Nanobody variants against a Eubacteriales nucleotidyl transferase domain protein

The target is a polymerase nucleotidyl transferase domain-containing protein from Eubacteriales, possibly just one domain of it.

Target sequence: MVRKESEIINEIGRLVQSLKKNIKVDSVILFGSYAKGTAVEDSDVDIAVISPEFGQNPLKDKQLIYRTIIKENIEPYFEIHTFTPSELKASNSYFISEIRSTGKKICTDSV

Starting nanobody: QVQLVESGGGLVQAGDSLRLSCAASGLTSSPPFMGWFRQAPGREREFVASIGPDGTASYGTDSVKGRFAISRDNAKNTMYLQMNSLKPEDTAVYYCAALERRRRPKLSVYWGQGTQVTVSS

Co-folded model of the target and the binder:
Amino acid sequence: MVRKESEIINEIGRLVQSLKKNIKVDSVILFGSYAKGTAVEDSDVDIAVISPEFGQNPLKDKQLIYRTIIKENIEPYFEIHTFTPSELKASNSYFISEIRSTGKKICTDSV
Amino acid sequence: QVQLVESGGGLVQAGDSLRLSCAASGLTSSPPFMGWFRQAPGREREFVASIGPDGTASYGTDSVKGRFAISRDNAKNTMYLQMNSLKPEDTAVYYCAALERRRRPKLSVYWGQGTQVTVSS
């Protein structure tokens, strides 16, 4: 059974809440099969985490996300991608273009 | 299945050093992302240090960064935490964790059993 969008949004919210203790989080974008409505039982949940504080060391950017997932016992089925707002807006890569055209921006509440 | 076994904990005095090891077995073909976490009684588990497959290290607080060093030996599938200038505040159970993709689509999280570090004043 594919995962419910409400469960995915809840897990993204937990991730964002914890990440905000360390960095500014602009947005999280759900993309790929779950955003397109083509997900199957074994599909990854593709998310892009957008922060102006990313970009200096992409490997450390991903490490921050992964350590947060581990620490908070967040469901580890996310396929994680990290970008700056500038990269998301300006890049002409096919991959980022797909995120812009098919992605669903997940709004997180301010606390 | 991946198994993680910590060792190297113990009772030491303030100012002493310890080296923790985390031996991993059952890994697939790629070294995983790995890290150290610690938990003192009555406190939340906190991040100490992590290391990527390529050896890139990240550290939690600035005080930990200055005294602790994480490393890995991919040939032995073992991660290390060198802890210098230990303080009573470092007293905790230290856990290693690994995040590994065994099969698409899922990543899997694995935890060790923990090793006690006690620093007396």

The starting design sits against a helical stretch of the target. Its Phe33 (CDR1) and framework Phe37, Phe47 and Trp111 together cover target Gln63, Tyr66, Arg67, Ile70 and Lys71. In CDR2, Ser50, Ser58 and the Thr56 backbone hydrogen-bond to target Gln63. CDR3 rests Leu99 on target Tyr66, pairs Arg101 with target Glu79, and reaches the target loops around Asp42 and Pro76.

Nothing here has been assayed: structures and binding effects all come from a model. Numbering is sequential along each chain, not by an antibody scheme. Mutations are always in the nanobody, and each variant is compared with the parent, the best design so far.

1. Looking at p.Ser58Trp with p.Arg101Asn, the predicted binding verdict is strongly unfavorable. In the parent, Ser58 (CDR2) hydrogen-bonds to target Gln63 and Arg101 (CDR3) forms a salt bridge with target Glu79. The variant cannot be placed reliably, so its contacts are unknown. Tryptophan may crowd the helix and asparagine lacks the charge, but their effects cannot be separated. The parent stays.

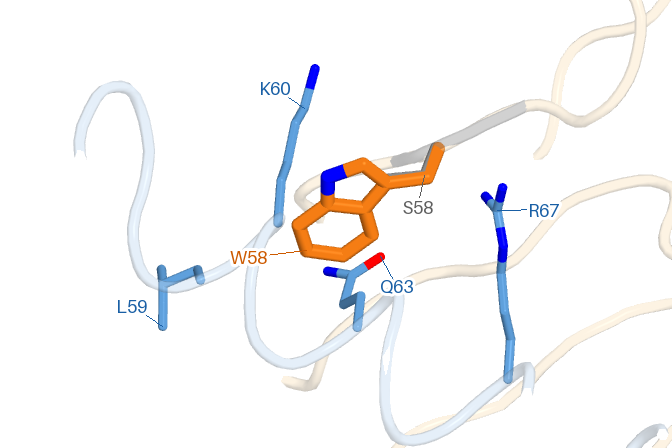
p.Ser58Trp laid onto the parent's pose near target Lys60, Gln63 and Arg67, with the old side chain gray, the new one orange and target residues blue. In every panel, a dashed line is a polar contact in that particular model; some don't hold up in repeat predictions, and the text doesn't count them.

2. Here p.Leu107Gly and p.Ser108Tyr are examined, and predicted binding is enhanced. In CDR3, Leu107 gives up its packing on target Pro76, which Gly107 and Tyr108 only graze. Elsewhere, Leu99 gains target Ile70 and Arg101 gains target Tyr66, while Phe37 leaves target Arg67. The benefit may lie in how the loop settles. Both mutations are carried forward.

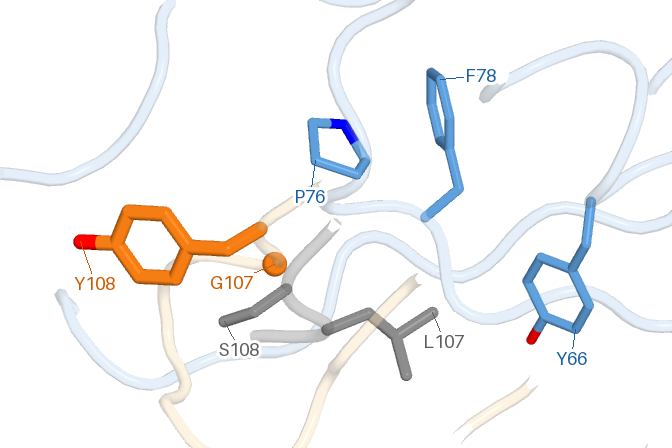
p.Leu107Gly and p.Ser108Tyr with target Tyr66, Pro76 and Phe78.

3. The likely effect of p.Ser50Asp with p.Gly52Ala is that predicted binding gets much weaker. In the parent's CDR2, Ser50 hydrogen-bonds to target Gln63 and Gly52 brushes it. The variant has no dependable pose. A partly buried charge or an added methyl could be hard to accommodate here. Neither is kept.

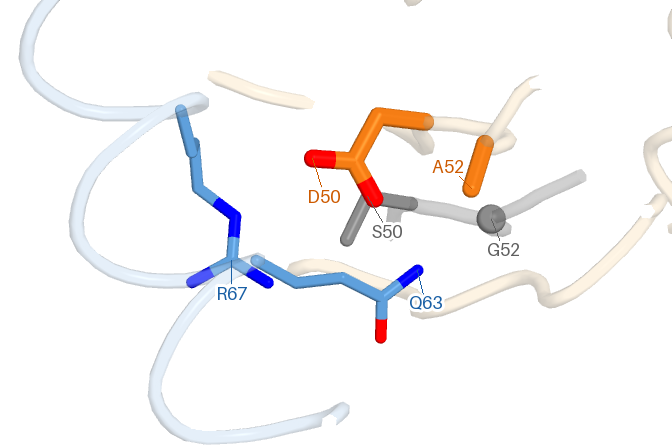
p.Ser50Asp and p.Gly52Ala with target Gln63 and Arg67.

4. For p.Phe33Ile with p.Pro105Lys, the computed binding verdict is unfavorable. Phe33 spans target Gln63, Tyr66, Arg67 and Ile70, whereas isoleucine holds only Tyr66. Lys105 in CDR3 lies against target Asp42, as proline does. The Lys106 backbone gains a hydrogen bond to that aspartate, and Ser58 switches from target Gln63 to Arg67. Reduced helix coverage plausibly outweighs the gains, and the parent stays.

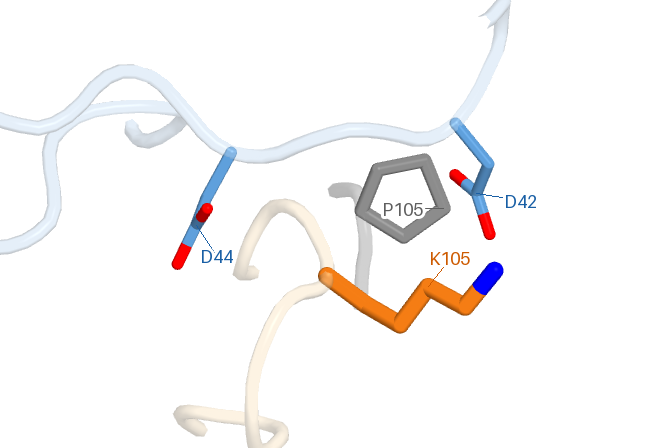
p.Pro105Lys near target Asp42 and Asp44, with the parent laid onto the variant's pose.

5. Here p.Thr56His and p.Tyr59Trp are examined, and modelled binding is greatly diminished. In the parent's CDR2, Thr56 rests on target Lys60 and bonds through its backbone to target Gln63, while Tyr59 only skims target Arg67. Both replacements are bulkier, but without a trustworthy pose the cause is uncertain. The pair is dropped.

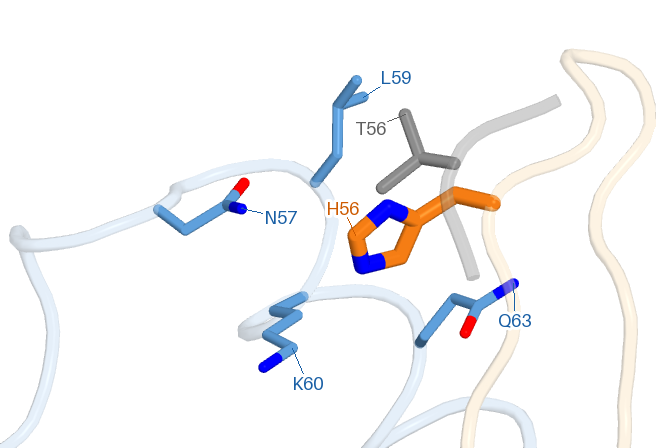
p.Thr56His with target Asn57, Leu59, Lys60 and Gln63.

6. The predicted effect of p.Phe33Tyr with p.Tyr59Gln is that binding gets far weaker. Tyr33 keeps target Gln63 and Tyr66 but loses Arg67 and Ile70, and Ser58 no longer bonds to target Gln63. Gln59, like the tyrosine, hardly meets target Arg67. The hydroxyl at 33 may suit this largely nonpolar patch poorly, though position 59 could also contribute. The parent stands.

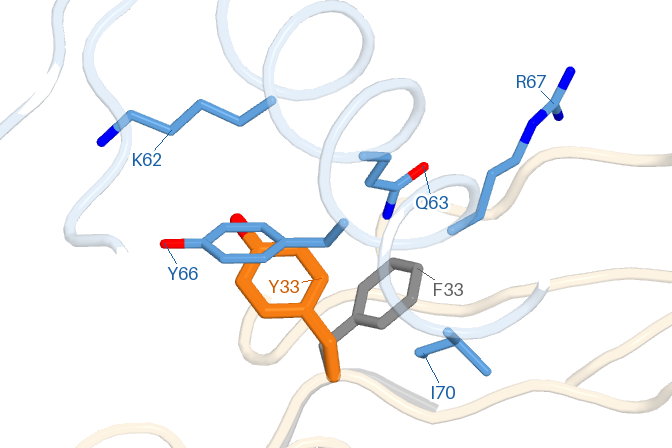
p.Phe33Tyr with target Gln63, Tyr66, Arg67 and Ile70.

7. Looking at p.Tyr59Pro, the predicted binding verdict is strongly unfavorable. Proline trades a glancing contact with target Arg67 for packing on target Lys60, which Thr56 loses. Ser58 now bonds to target Gln63 through its backbone instead of its side chain. Since Tyr59 makes so little contact, it may matter by supporting the shape of CDR2. It is retained.

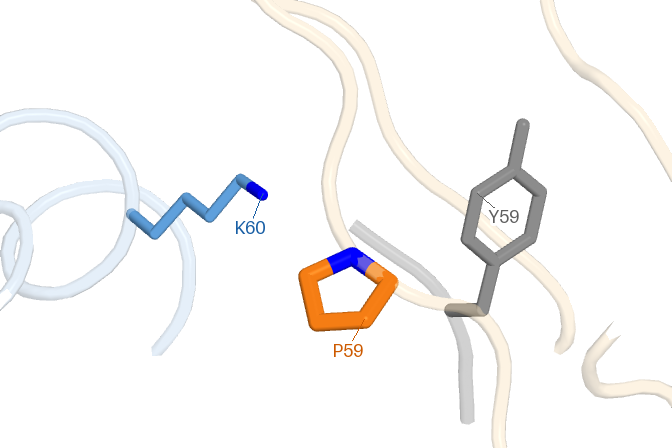
p.Tyr59Pro beside target Lys60.

8. Here p.Ala97Leu and p.Arg101Ser are examined, and expected binding is diminished. Leu97 in CDR3 presses on target Ile70, which alanine scarcely reaches, and Arg45 gains a hydrogen bond to that residue's backbone. Ser101 keeps target Tyr66 but lacks the arginine's salt bridges to target Asp44 and Glu79 and its bonds to the target backbone at Pro76 and Phe78. Ser58 also releases target Gln63. The extra packing apparently cannot replace this polar network, and the parent stays.

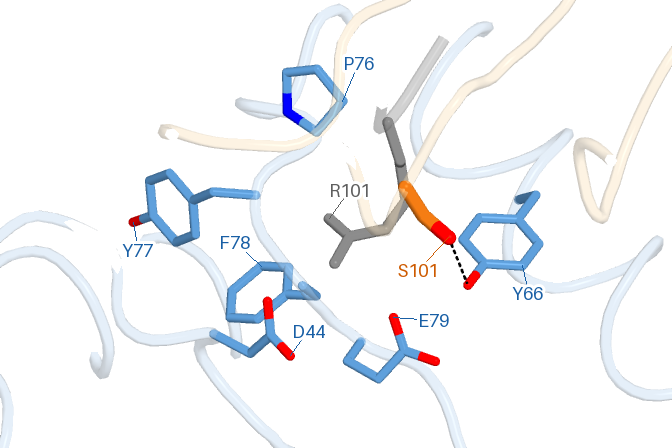
p.Arg101Ser with target Asp44, Tyr66, Pro76, Phe78 and Glu79.

9. The expected effect of p.Pro105Gly is that binding gets stronger. Proline leans on target Asp42, whereas the glycine backbone hydrogen-bonds to target Arg3 and Asp44. Arg101 loses its packing on target Tyr66. Glycine adds flexibility and the backbone NH that proline lacks, which probably lets CDR3 fit these polar loops. This variant becomes the parent.

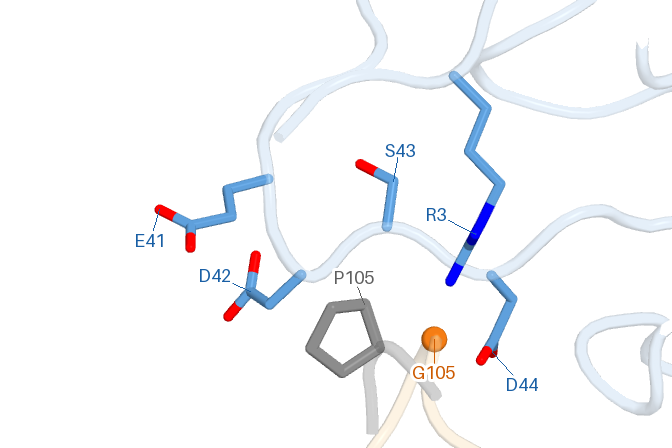
p.Pro105Gly with target Arg3, Asp42, Ser43 and Asp44.

10. For p.Phe33Val with p.Arg101Ser, the modelled binding verdict is strongly unfavorable. The pair removes the ring lying across the target helix and the charge that engages target Asp44 and Glu79. No reliable pose emerges, perhaps because two separate anchors go at once. Neither mutation is kept.

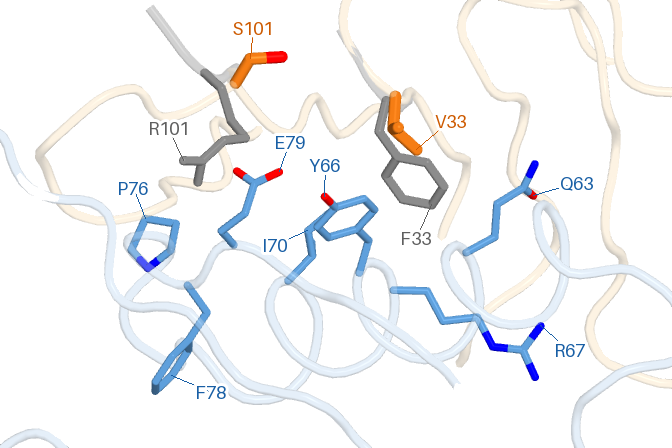
p.Arg101Ser and p.Phe33Val laid onto the parent's pose near target Tyr66, Arg67, Ile70 and Glu79.

11. Here p.Phe33Val and p.Gly107Leu are examined, and predicted binding is sharply diminished. Val33 holds target Tyr66 but loses Gln63, Arg67 and Ile70. Leu107 also settles on target Tyr66, where glycine grazes target Pro76. The Ala57 backbone gains a bond to target Lys60, but Thr56, Ser58 and Leu99 lose target Leu59, Gln63 and Pro76, respectively. Valine looks too short for the patch, though leucine may share the cost. The parent stays.

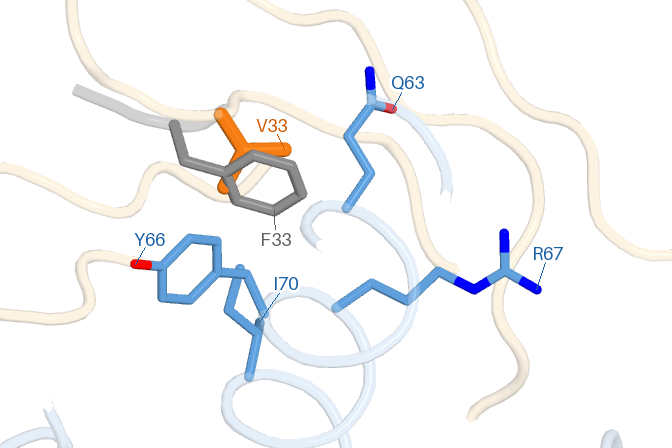
p.Phe33Val with target Gln63, Tyr66, Arg67 and Ile70.

12. The likely effect of p.Pro32Leu with p.Lys106Arg is that predicted binding gets stronger. Neither original residue has a steady contact. Leu32 in CDR1 packs on target Tyr66 and bonds through its backbone to target Gln63, while Arg106 in CDR3 sits near the like charge of target Arg3. Asp54 gains target Leu59, and Gly107 forms a backbone bond with target Pro76. Phe33 and Thr56 lose target Gln63, and Thr56 also leaves Leu59. Leucine seems the likelier source of the gain, but it is not tested alone. Both are carried forward.

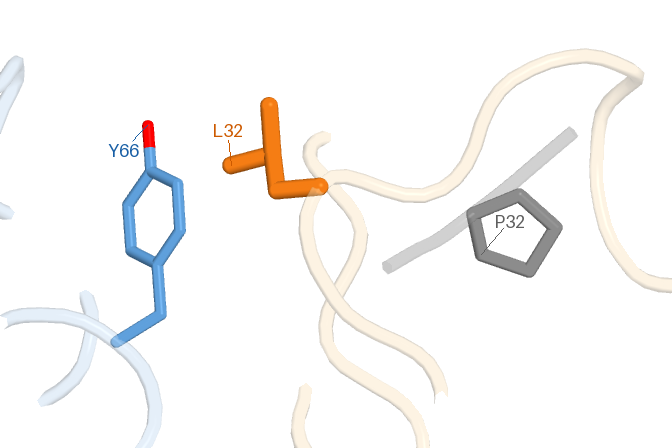
p.Pro32Leu beside target Tyr66, with the parent laid onto the variant's pose.

13. Looking at p.Arg101Leu, the computed binding verdict is strongly unfavorable. The salt bridge to target Glu79 and the bond to the target Phe78 backbone give way to a faint touch on target Tyr66. Ser50, Leu99 and Gly105 also lose target Gln63, Ile70 and Arg3, respectively. This single mutation suggests that a long, positive hydrogen-bond donor steadies the wider interface. Arg101 stays.

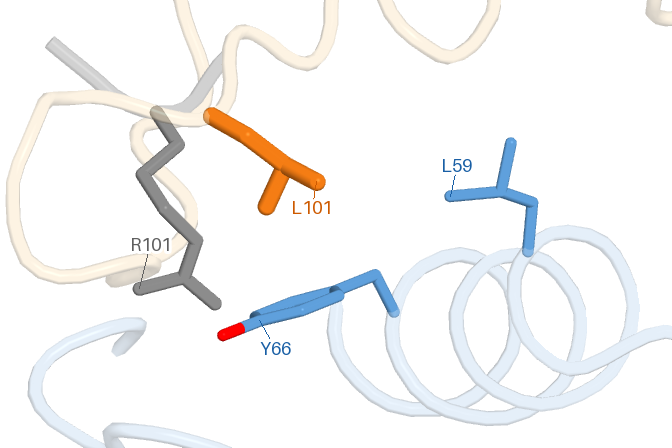
p.Arg101Leu with target Leu59 and Tyr66, with the parent laid onto the variant's pose.

14. Here p.Phe33His is examined, and modelled binding is greatly diminished by it. Histidine keeps target Tyr66 but not Arg67 or Ile70, and Leu32 and Asp54 lose their holds on the target helix. Leu99 gains target Pro76 and Arg101 gains target Asp44, evidently without compensating. A smaller, polar ring seems ill suited to this patch. The parent stands.

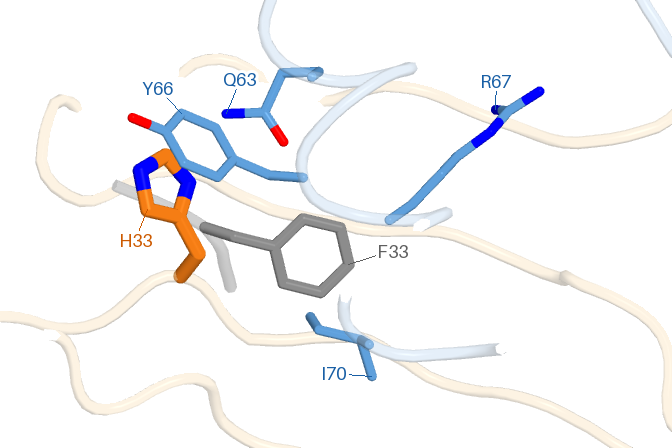
p.Phe33His with target Gln63, Tyr66, Arg67 and Ile70.

15. The predicted effect of p.Ser50Asn with p.Gly107Asn is that binding gets neither stronger nor weaker. Asn50 preserves the hydrogen bond to target Gln63. Asn107 replaces glycine's backbone bond to target Pro76 with packing there and side-chain bonds to the target backbone at Pro76 and Phe78. Arg101 exchanges target Phe78 for Asp44, while Thr56 loses target Lys60 and Leu99 loses target Ile70. The trades appear to cancel, and the parent stays.

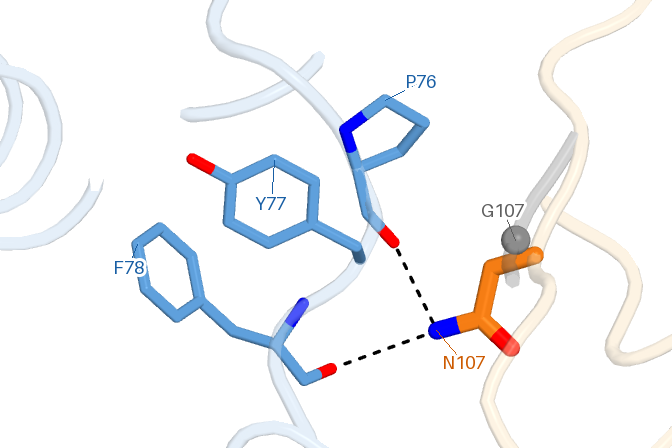
p.Gly107Asn with target Pro76, Tyr77 and Phe78.

16. For p.Phe33Leu with p.Ser58Asp, the predicted binding verdict is neutral. Leu33 keeps target Tyr66 and Arg67, exchanging Ile70 for Gln63. Ser58 is only loosely in contact in this parent, whereas Asp58 packs on target Lys60 and forms a salt bridge with target Arg67. Thr56 regains target Leu59 and Gln63 as Asp54 and Leu32 lose them. Leucine may be an adequate substitute, or the salt bridge may mask its cost. The parent is unchanged.

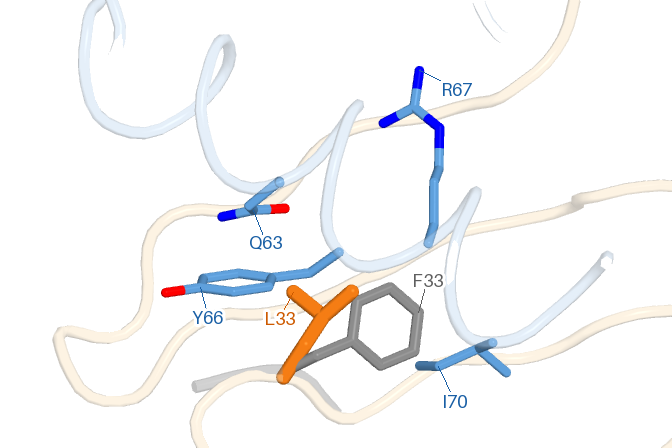
p.Phe33Leu with target Gln63, Tyr66, Arg67 and Ile70.

17. Here p.Leu99Thr is examined, and expected binding is greatly diminished by it. The parent's Leu99 lies on target Tyr66 and Ile70, and the variant cannot be positioned with confidence. Shorter and more polar, threonine probably leaves this hydrophobic surface underfilled. Leu99 stays.

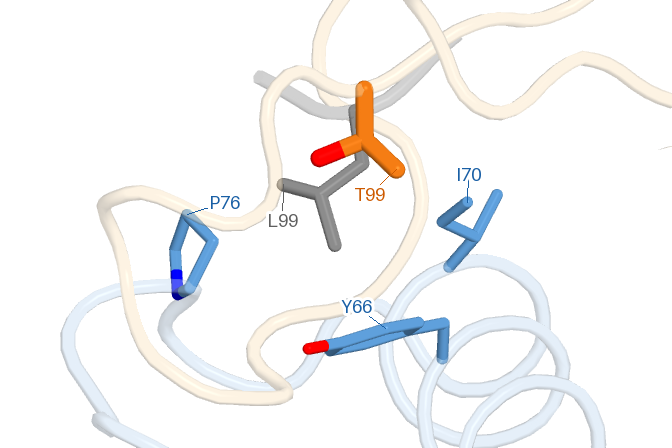
p.Leu99Thr laid onto the parent's pose near target Tyr66, Ile70 and Pro76.

The best design overall is variant 12, carrying p.Pro32Leu, p.Pro105Gly, p.Lys106Arg, p.Leu107Gly and p.Ser108Tyr. Its interface is modelled with confidence, and it is predicted to bind far better than the start.

Final nanobody: QVQLVESGGGLVQAGDSLRLSCAASGLTSSPLFMGWFRQAPGREREFVASIGPDGTASYGTDSVKGRFAISRDNAKNTMYLQMNSLKPEDTAVYYCAALERRRRGRGYVYWGQGTQVTVSS

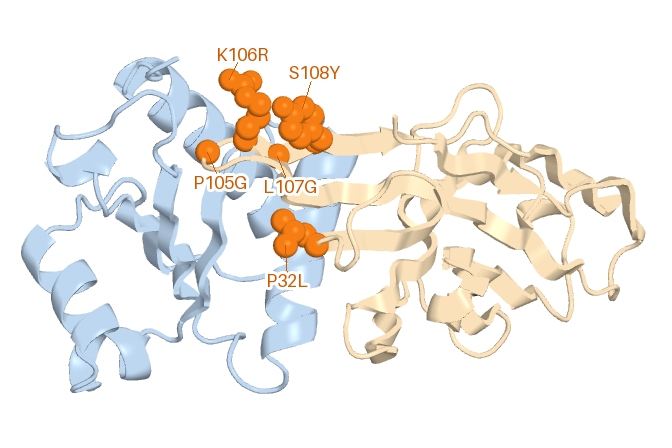
The whole final complex, with the target pale blue, the nanobody pale orange and side chains that differ from the start as orange spheres.

For this target, the predictions favor hydrophobic cover over its Tyr66, Arg67 and Ile70, supplied by nanobody Leu32, Phe33 and Leu99 and flanked by framework Phe37, Phe47 and Trp111. Position 33 does best with phenylalanine, matched only by leucine alongside Asp58; these are the only residues tried there that reach target Arg67. Target Glu79 calls for arginine at 101, and target Gln63 appears to suit a neutral hydrogen-bonding residue at 50. Glycine at 105 lets the backbone meet target Arg3 and Asp44. Glycine at 107, introduced with Tyr108, comes to bond with target Pro76, and asparagine is tolerated there alongside Asn50.

The predictions argue against polar or beta-branched residues at 33, threonine at 99, removing the charge at 101 and proline at 59. Added bulk in CDR2 and aspartate at 50 also fare poorly, though only paired mutations test them.